# Designing a minibinder against an Actinomadura GAF domain-containing protein

The surface this binder covers, on a GAF domain-containing protein from Actinomadura, combines a largely hydrophobic helical patch, a short stretch of strand and a glycine-rich loop, with several arginines among them. Structures and outcomes here come from computation, not from binding measurements.

Target sequence: MSADQQAMLPEVRNMANGRGAGDGAHQAAGRLAGALRSMAVISRVDGAALMLAAEPSGLRAVGGSTREGLTLQYAQQLVQAGPALDAVSAGHPVAVDDLDGHPDRPGYARLALTAAPVRAVLAVPVHVGGEVVGALNFYQCTPCPWTSRQIALGEHLAETTADLLVRLAARPAAGDGAHGLP

Starting 65-residue binder: MTEEEKFLDFFVEELKRKIKEGKDPEFSFDRDISGLDDDLIIEKFEKNGFKVEDDGEFLDVTKKE

A model of the two together, with the target as the first chain:
Amino acid sequence: MSADQQAMLPEVRNMANGRGAGDGAHQAAGRLAGALRSMAVISRVDGAALMLAAEPSGLRAVGGSTREGLTLQYAQQLVQAGPALDAVSAGHPVAVDDLDGHPDRPGYARLALTAAPVRAVLAVPVHVGGEVVGALNFYQCTPCPWTSRQIALGEHLAETTADLLVRLAARPAAGDGAHGLP
Amino acid sequence: MTEEEKFLDFFVEELKRKIKEGKDPEFSFDRDISGLDDDLIIEKFEKNGFKVEDDGEFLDVTKKE
């Protein structure tokens, strides 16, 4: 467990809760979207998205590589249930091979399937400083029997996501603390 | 009807269900990352009896009193 991650855990949590961060927050959102697009490519899935623990709603959608993935995240956030929340609670990956494969469909799946054809989700918890701060979610528009290899790659990418969050939280706000360069 | 409109209609419907269940739901759409049409969000939720407040970074949806 990195001393840098432990020291930055409060700042990462503030990022999930923060409002009014200005240019820093906008840059962080852009960096997350780009990273999530790259992770989707690396994982050979249709998309990736990130939820972070935030007051008062529990997990909050903070980034996605596609609009369809964000609708899944917003659905989970609204109903306070779903694979991302399960992964955070359990502290290990949660894989859903087909959202439409359950006869008594959960509310989050109903919302997601209404707006976007997301069929499969792999939710992987993100640890910063030994604490679960959120979930990295991979998704497919077709059913996907998530393999052990895909889950392991997801766990590696969750570690990469943790490092990115620490770096984003550590960036100084544009301002008087650092002399602006031309 | 666009997919975004379908999602927002169902989102409104789910919030109404929570209110009928005695809950006091609220929700925030992050304007920087949502990819949703802000004007459409405001229209859909205000038409359905919700208050939408815009602080420049978030659209905060709450139950109207």

At the outset, the binder's first helix lies against target Y74, L78 and L111, while binder D55 and D60 form salt bridges with target R19. Each variant is built on the current lead, the best design so far, and compared with it.

## F11M and D32S

What happens when F11M in the binder's first helix is paired with D32S in a loop?

The variant is predicted to bind more tightly and becomes the current lead. Binder F11 touches target Y74 and L78, whereas the flexible methionine keeps only L78. Binder S32 settles against target H26, which the aspartate only grazes. A small neutral residue may fit there more easily, but either change could be responsible.

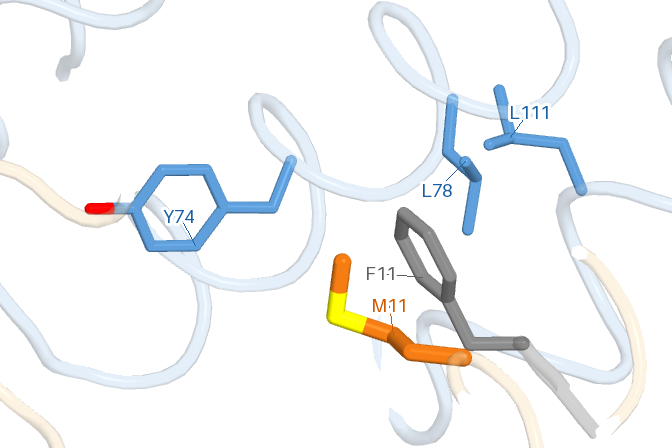
F11M beside target Y74, L78 and L111, with the old side chain gray, the new one orange and target residues blue. Dashes in these pictures mark polar contacts in a single prediction; the description keeps to bonds found in a majority of the models.

## D24P

How does a proline in place of binder D24 fare?

It outperforms the current lead in silico and is carried forward. Neither residue at this loop position makes lasting contact with the target, although binder F10 gains a contact with target A75. Proline may stiffen the loop in a useful shape, but the contacts offer no direct explanation.

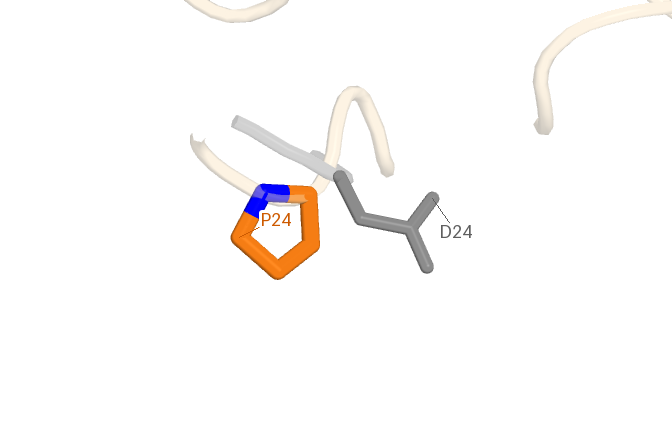
D24P, with no target residue near enough to draw.

## F7V and E57I

What follows from combining F7V and E57I?

Predicted affinity falls, and the pair is dropped. From the first helix, binder F7 reaches target T71, Y74, A75 and T114, while valine reaches only T71. In a loop, binder E57 hydrogen-bonds to the backbone of target G20 and G22, but isoleucine merely rests against G22. Either loss could matter.

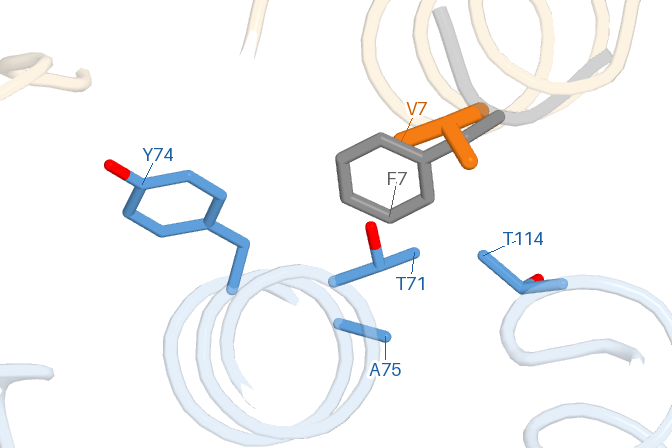
F7V with target T71, Y74, A75 and T114.

## E3I

Does E3I, near the start of the first helix, make a difference?

Predicted binding is about the same, so the current lead stays. Binder E3 only brushes target R67 and A116, and isoleucine brushes A116 alone. This position seems too peripheral for a hydrophobic side chain to bury much surface.

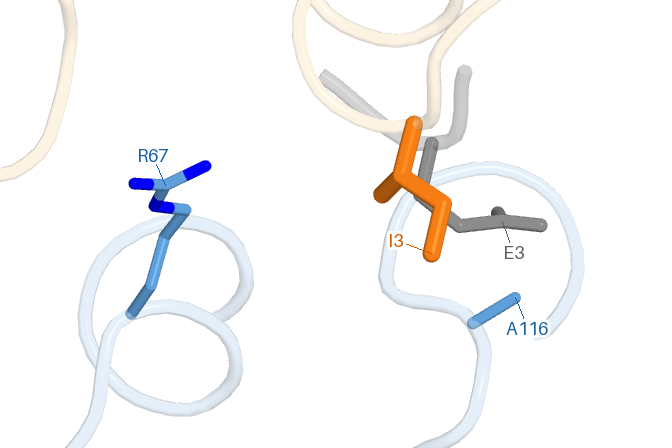
E3I with target R67 and A116.

## F29L

What does F29L do in the binder's first strand?

It is predicted to weaken binding and is set aside. Both residues contact target Y74, but with leucine present, binder L36 loses touch with target Y74 and R67, while binder K18 gains contact with target L78. A flat aromatic ring may suit the tyrosine better and help support the nearby binder loop.

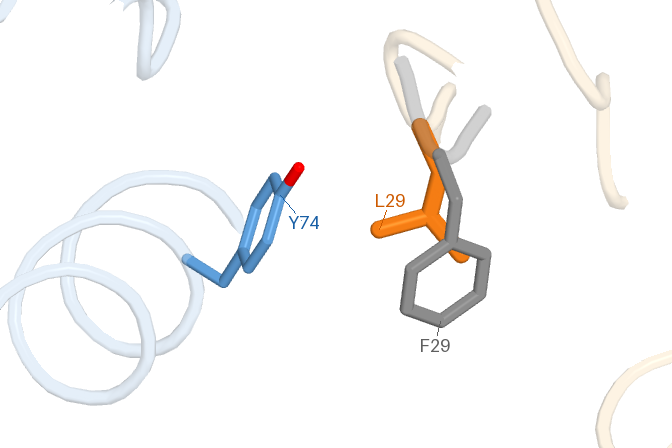
F29L with target Y74.

## F7A and F58P

How does the design respond to F7A together with F58P?

By the model, it is far less likely to bind, and neither change is kept. Binder A7 retains only target T71. In the third strand, binder P58 gives up the phenylalanine's contacts with target G18 and R19, and the salt bridge from binder D55 to R19 disappears too. Two parts of the interface lose a ring at once, and proline may also distort the strand, so the causes cannot be separated.

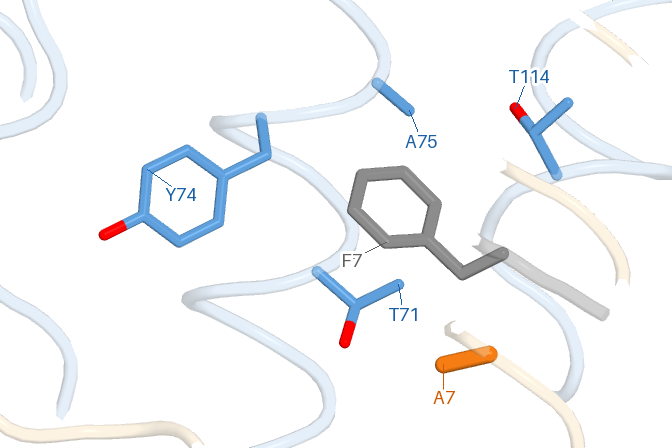
F7A with target T71, Y74, A75 and T114.

## E14H

What comes of replacing binder E14 with histidine?

Predicted affinity drops sharply, leaving the current lead in place. In the first helix, E14 lies against target L78 and V79 and forms a salt bridge with target R110. Histidine keeps the nonpolar contacts but loses the bridge, and the binder sits differently on the target. The negative charge probably helps position this helix.

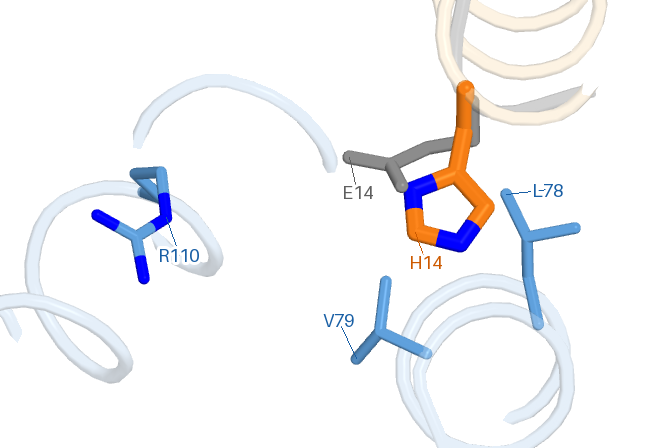
E14H with target L78, V79 and R110.

## F58Y

What is the effect of adding a hydroxyl to binder F58?

F58Y performs about as well in silico and is not adopted. Tyrosine lies against target G18 and R19 just as phenylalanine does. The ring appears to do the work, with no evident contribution from the hydroxyl.

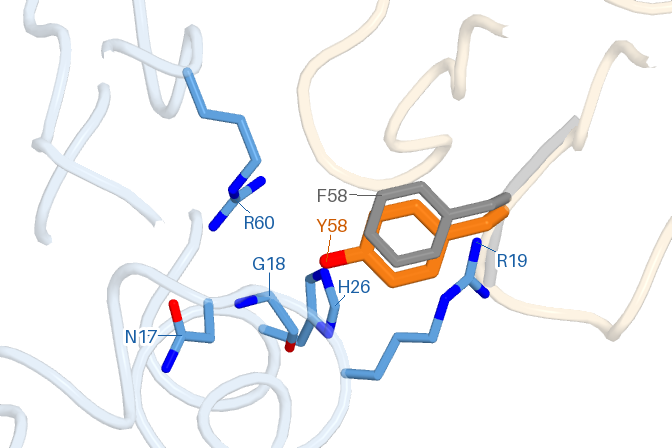
F58Y with target N17, G18, R19, H26 and R60.

## G35P and L36Y

How do the neighboring loop changes G35P and L36Y play out?

Together they are predicted to strengthen binding, and both enter the current lead. Binder G35 only skims target R67 and L70, whereas proline nestles against both and its backbone hydrogen-bonds to R67. Binder Y36 keeps the leucine's contacts with target R67 and Y74 and adds a hydrogen bond to target T71. A stiffer loop and the new polar contacts could each contribute.

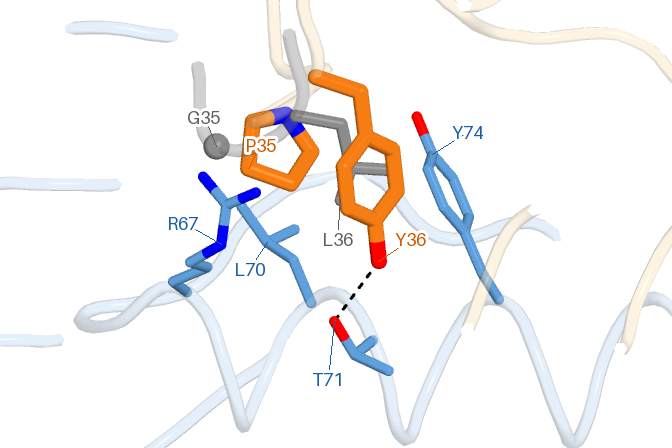
L36Y and G35P with target R67, L70, T71 and Y74.

## F10A

What happens when binder F10 is trimmed to alanine?

Predicted affinity rises, making this variant the current lead. F10 touches target L78 and T114, and alanine keeps only T114. However, binder F7, a helical turn away, now reaches target L111 and A115 as well. Removing one bulky ring may let the other seat more fully.

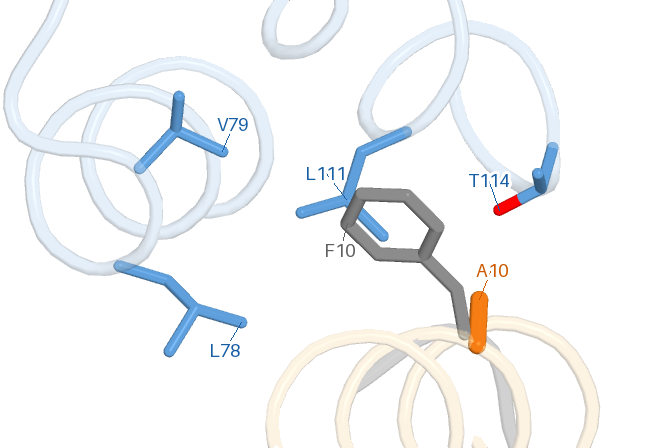
F10A with target L78, V79, L111 and T114.

## E57S

How does E57S alone compare?

The model sees little difference, and the current lead keeps its glutamate. Binder E57 touches target R19 and G20 and hydrogen-bonds to the backbone of G20, A21 and G22, while serine makes no persistent contact. Those bonds may add little because they compete with water. This hints that F7V was the costlier partner of E57I, though isoleucine need not behave like serine.

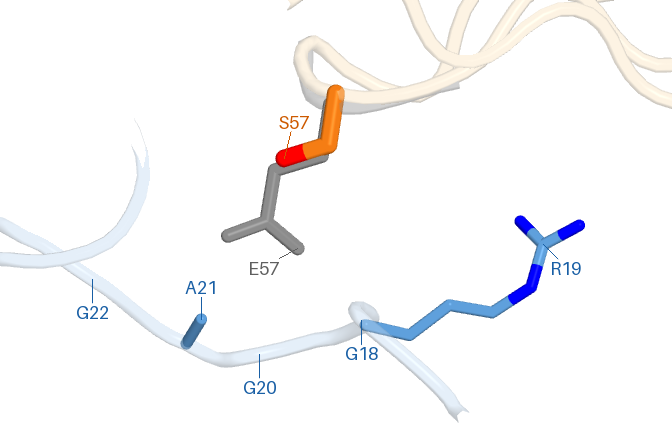
E57S with target G18, R19, G20, A21 and G22.

## D30H and E57L

What results from D30H combined with E57L?

The variant underperforms by a wide margin in silico and is discarded. In the first strand, binder D30 forms a salt bridge with target R60, which histidine trades for glancing contacts. Binder L57 loses the backbone hydrogen bonds and lies against target G18 and A25, while binder S28 and F58 lose contact with target R19. Since E57S is tolerated, the missing bridge is a plausible cause, but leucine may also disturb the arrangement around R19.

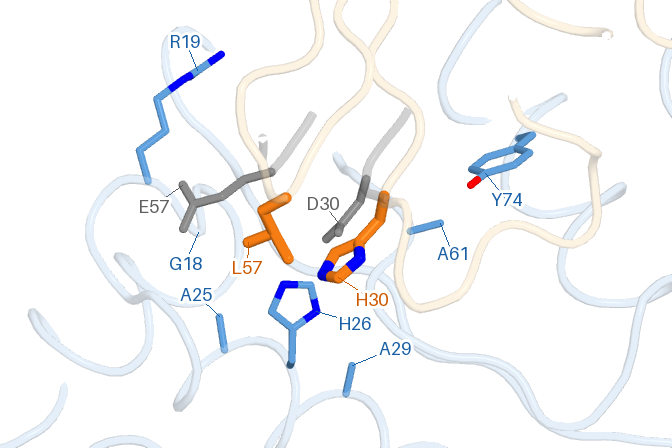
E57L and D30H with target G18, R19, A25, H26, A29, A61 and Y74.

## E26K

Does reversing the charge with E26K matter?

Predicted affinity is essentially unchanged, and the change is not retained. Either residue in this binder loop only grazes target L78, so its charge probably has little bearing on the interface.

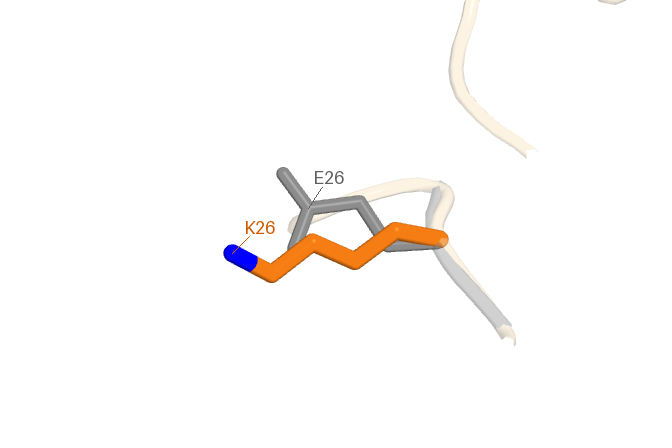
E26K, with no target residue within drawing range.

## F7V and F27H

What does F7V do when paired with F27H?

This variant is predicted to bind more weakly, so the current lead stands. Binder F7 spans target T71, Y74, A75, L111 and A115, but valine holds only A115. In the first strand, binder H27 preserves the phenylalanine's contacts with target Y74, Q77 and L78, though with a more polar ring. Lost coverage at position 7 fits the earlier variants, yet histidine may share the cost.

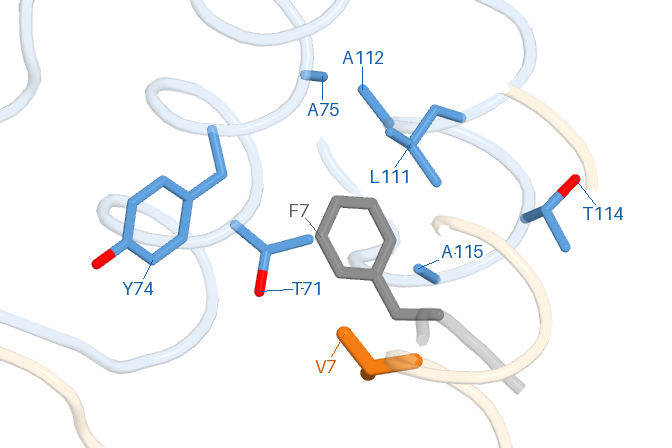
F7V with target T71, Y74, A75, L111, A112, T114 and A115.

## S32A

What does removing the hydroxyl of binder S32 do?

S32A leaves predicted binding about level and is not taken forward. Alanine and serine both sit against target A25 and H26, suggesting that the hydroxyl is dispensable and a small side chain suffices.

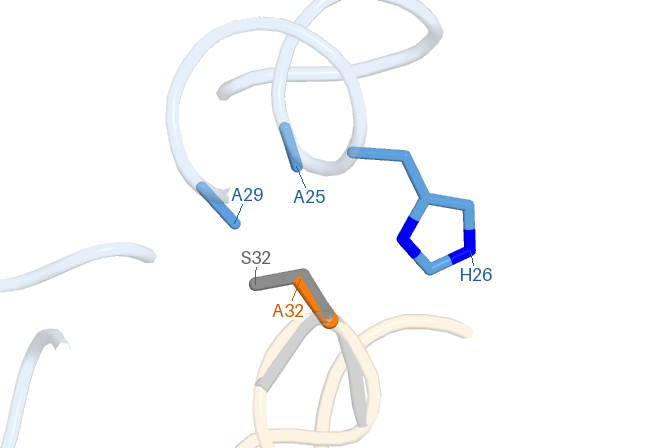
S32A with target A25, H26 and A29.

## A10L and F58S

How do A10L and F58S fare together?

They are predicted to weaken binding greatly, and both are rejected. Binder L10 adds target L111 to the alanine's contact with T114. Binder S58 loses the ring's contacts with target G18, R19 and R60, and binder S28, D55 and E57 all lose their hold on R19. The ring may organize this cluster, although renewed bulk at position 10 could also hurt.

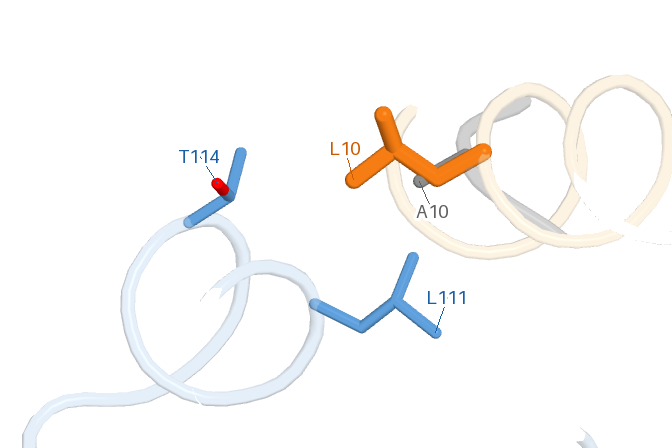
A10L with target L111 and T114.

## The final design

The best design overall is the lead reached with F10A, which also carries F11M, D24P, D32S, G35P and L36Y. It is predicted to bind far more tightly than the start, and its interface is modelled with confidence.

Final sequence: MTEEEKFLDAMVEELKRKIKEGKPPEFSFDRSISPYDDDLIIEKFEKNGFKVEDDGEFLDVTKKE

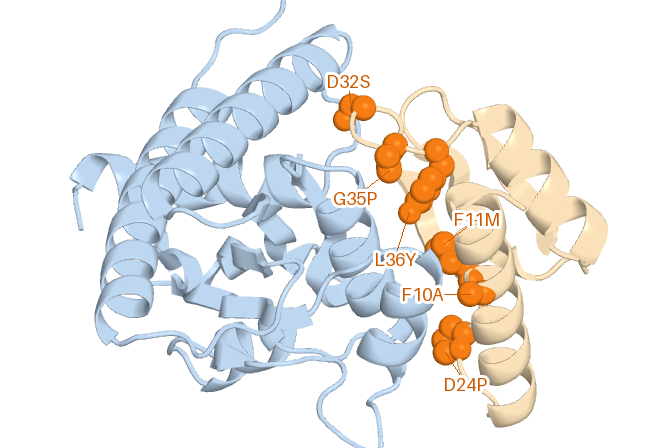
The final complex, with the target pale blue, the binder pale orange and side chains that differ from the start as orange spheres.

## What this target wants from a binder

On the helical patch, the predictions favor a large aromatic at binder position 7, a small residue at 10 and phenylalanine at 29 against target Y74. Binder M11 and F27 cover target L78, and P35 with Y36 adds packing and hydrogen bonds around target R67 and T71. Proline is also favored at binder position 24, away from the interface.

Near the target's arginines, the predictions favor acids and a ring. Binder D30 pairs with target R60, D55 and D60 pair with target R19, and phenylalanine or tyrosine at 58 lies against R19. Glutamate is preferred to histidine at binder position 14, although its bridge to target R110 is absent from the final model.

Binder positions 3 and 26 tolerate the changes tried, 32 accepts serine or alanine, and 57 accepts serine. The predictions argue against F29L and E14H and, less conclusively because these changes came in pairs, against shrinking F7, removing the ring at 58 or neutralizing D30.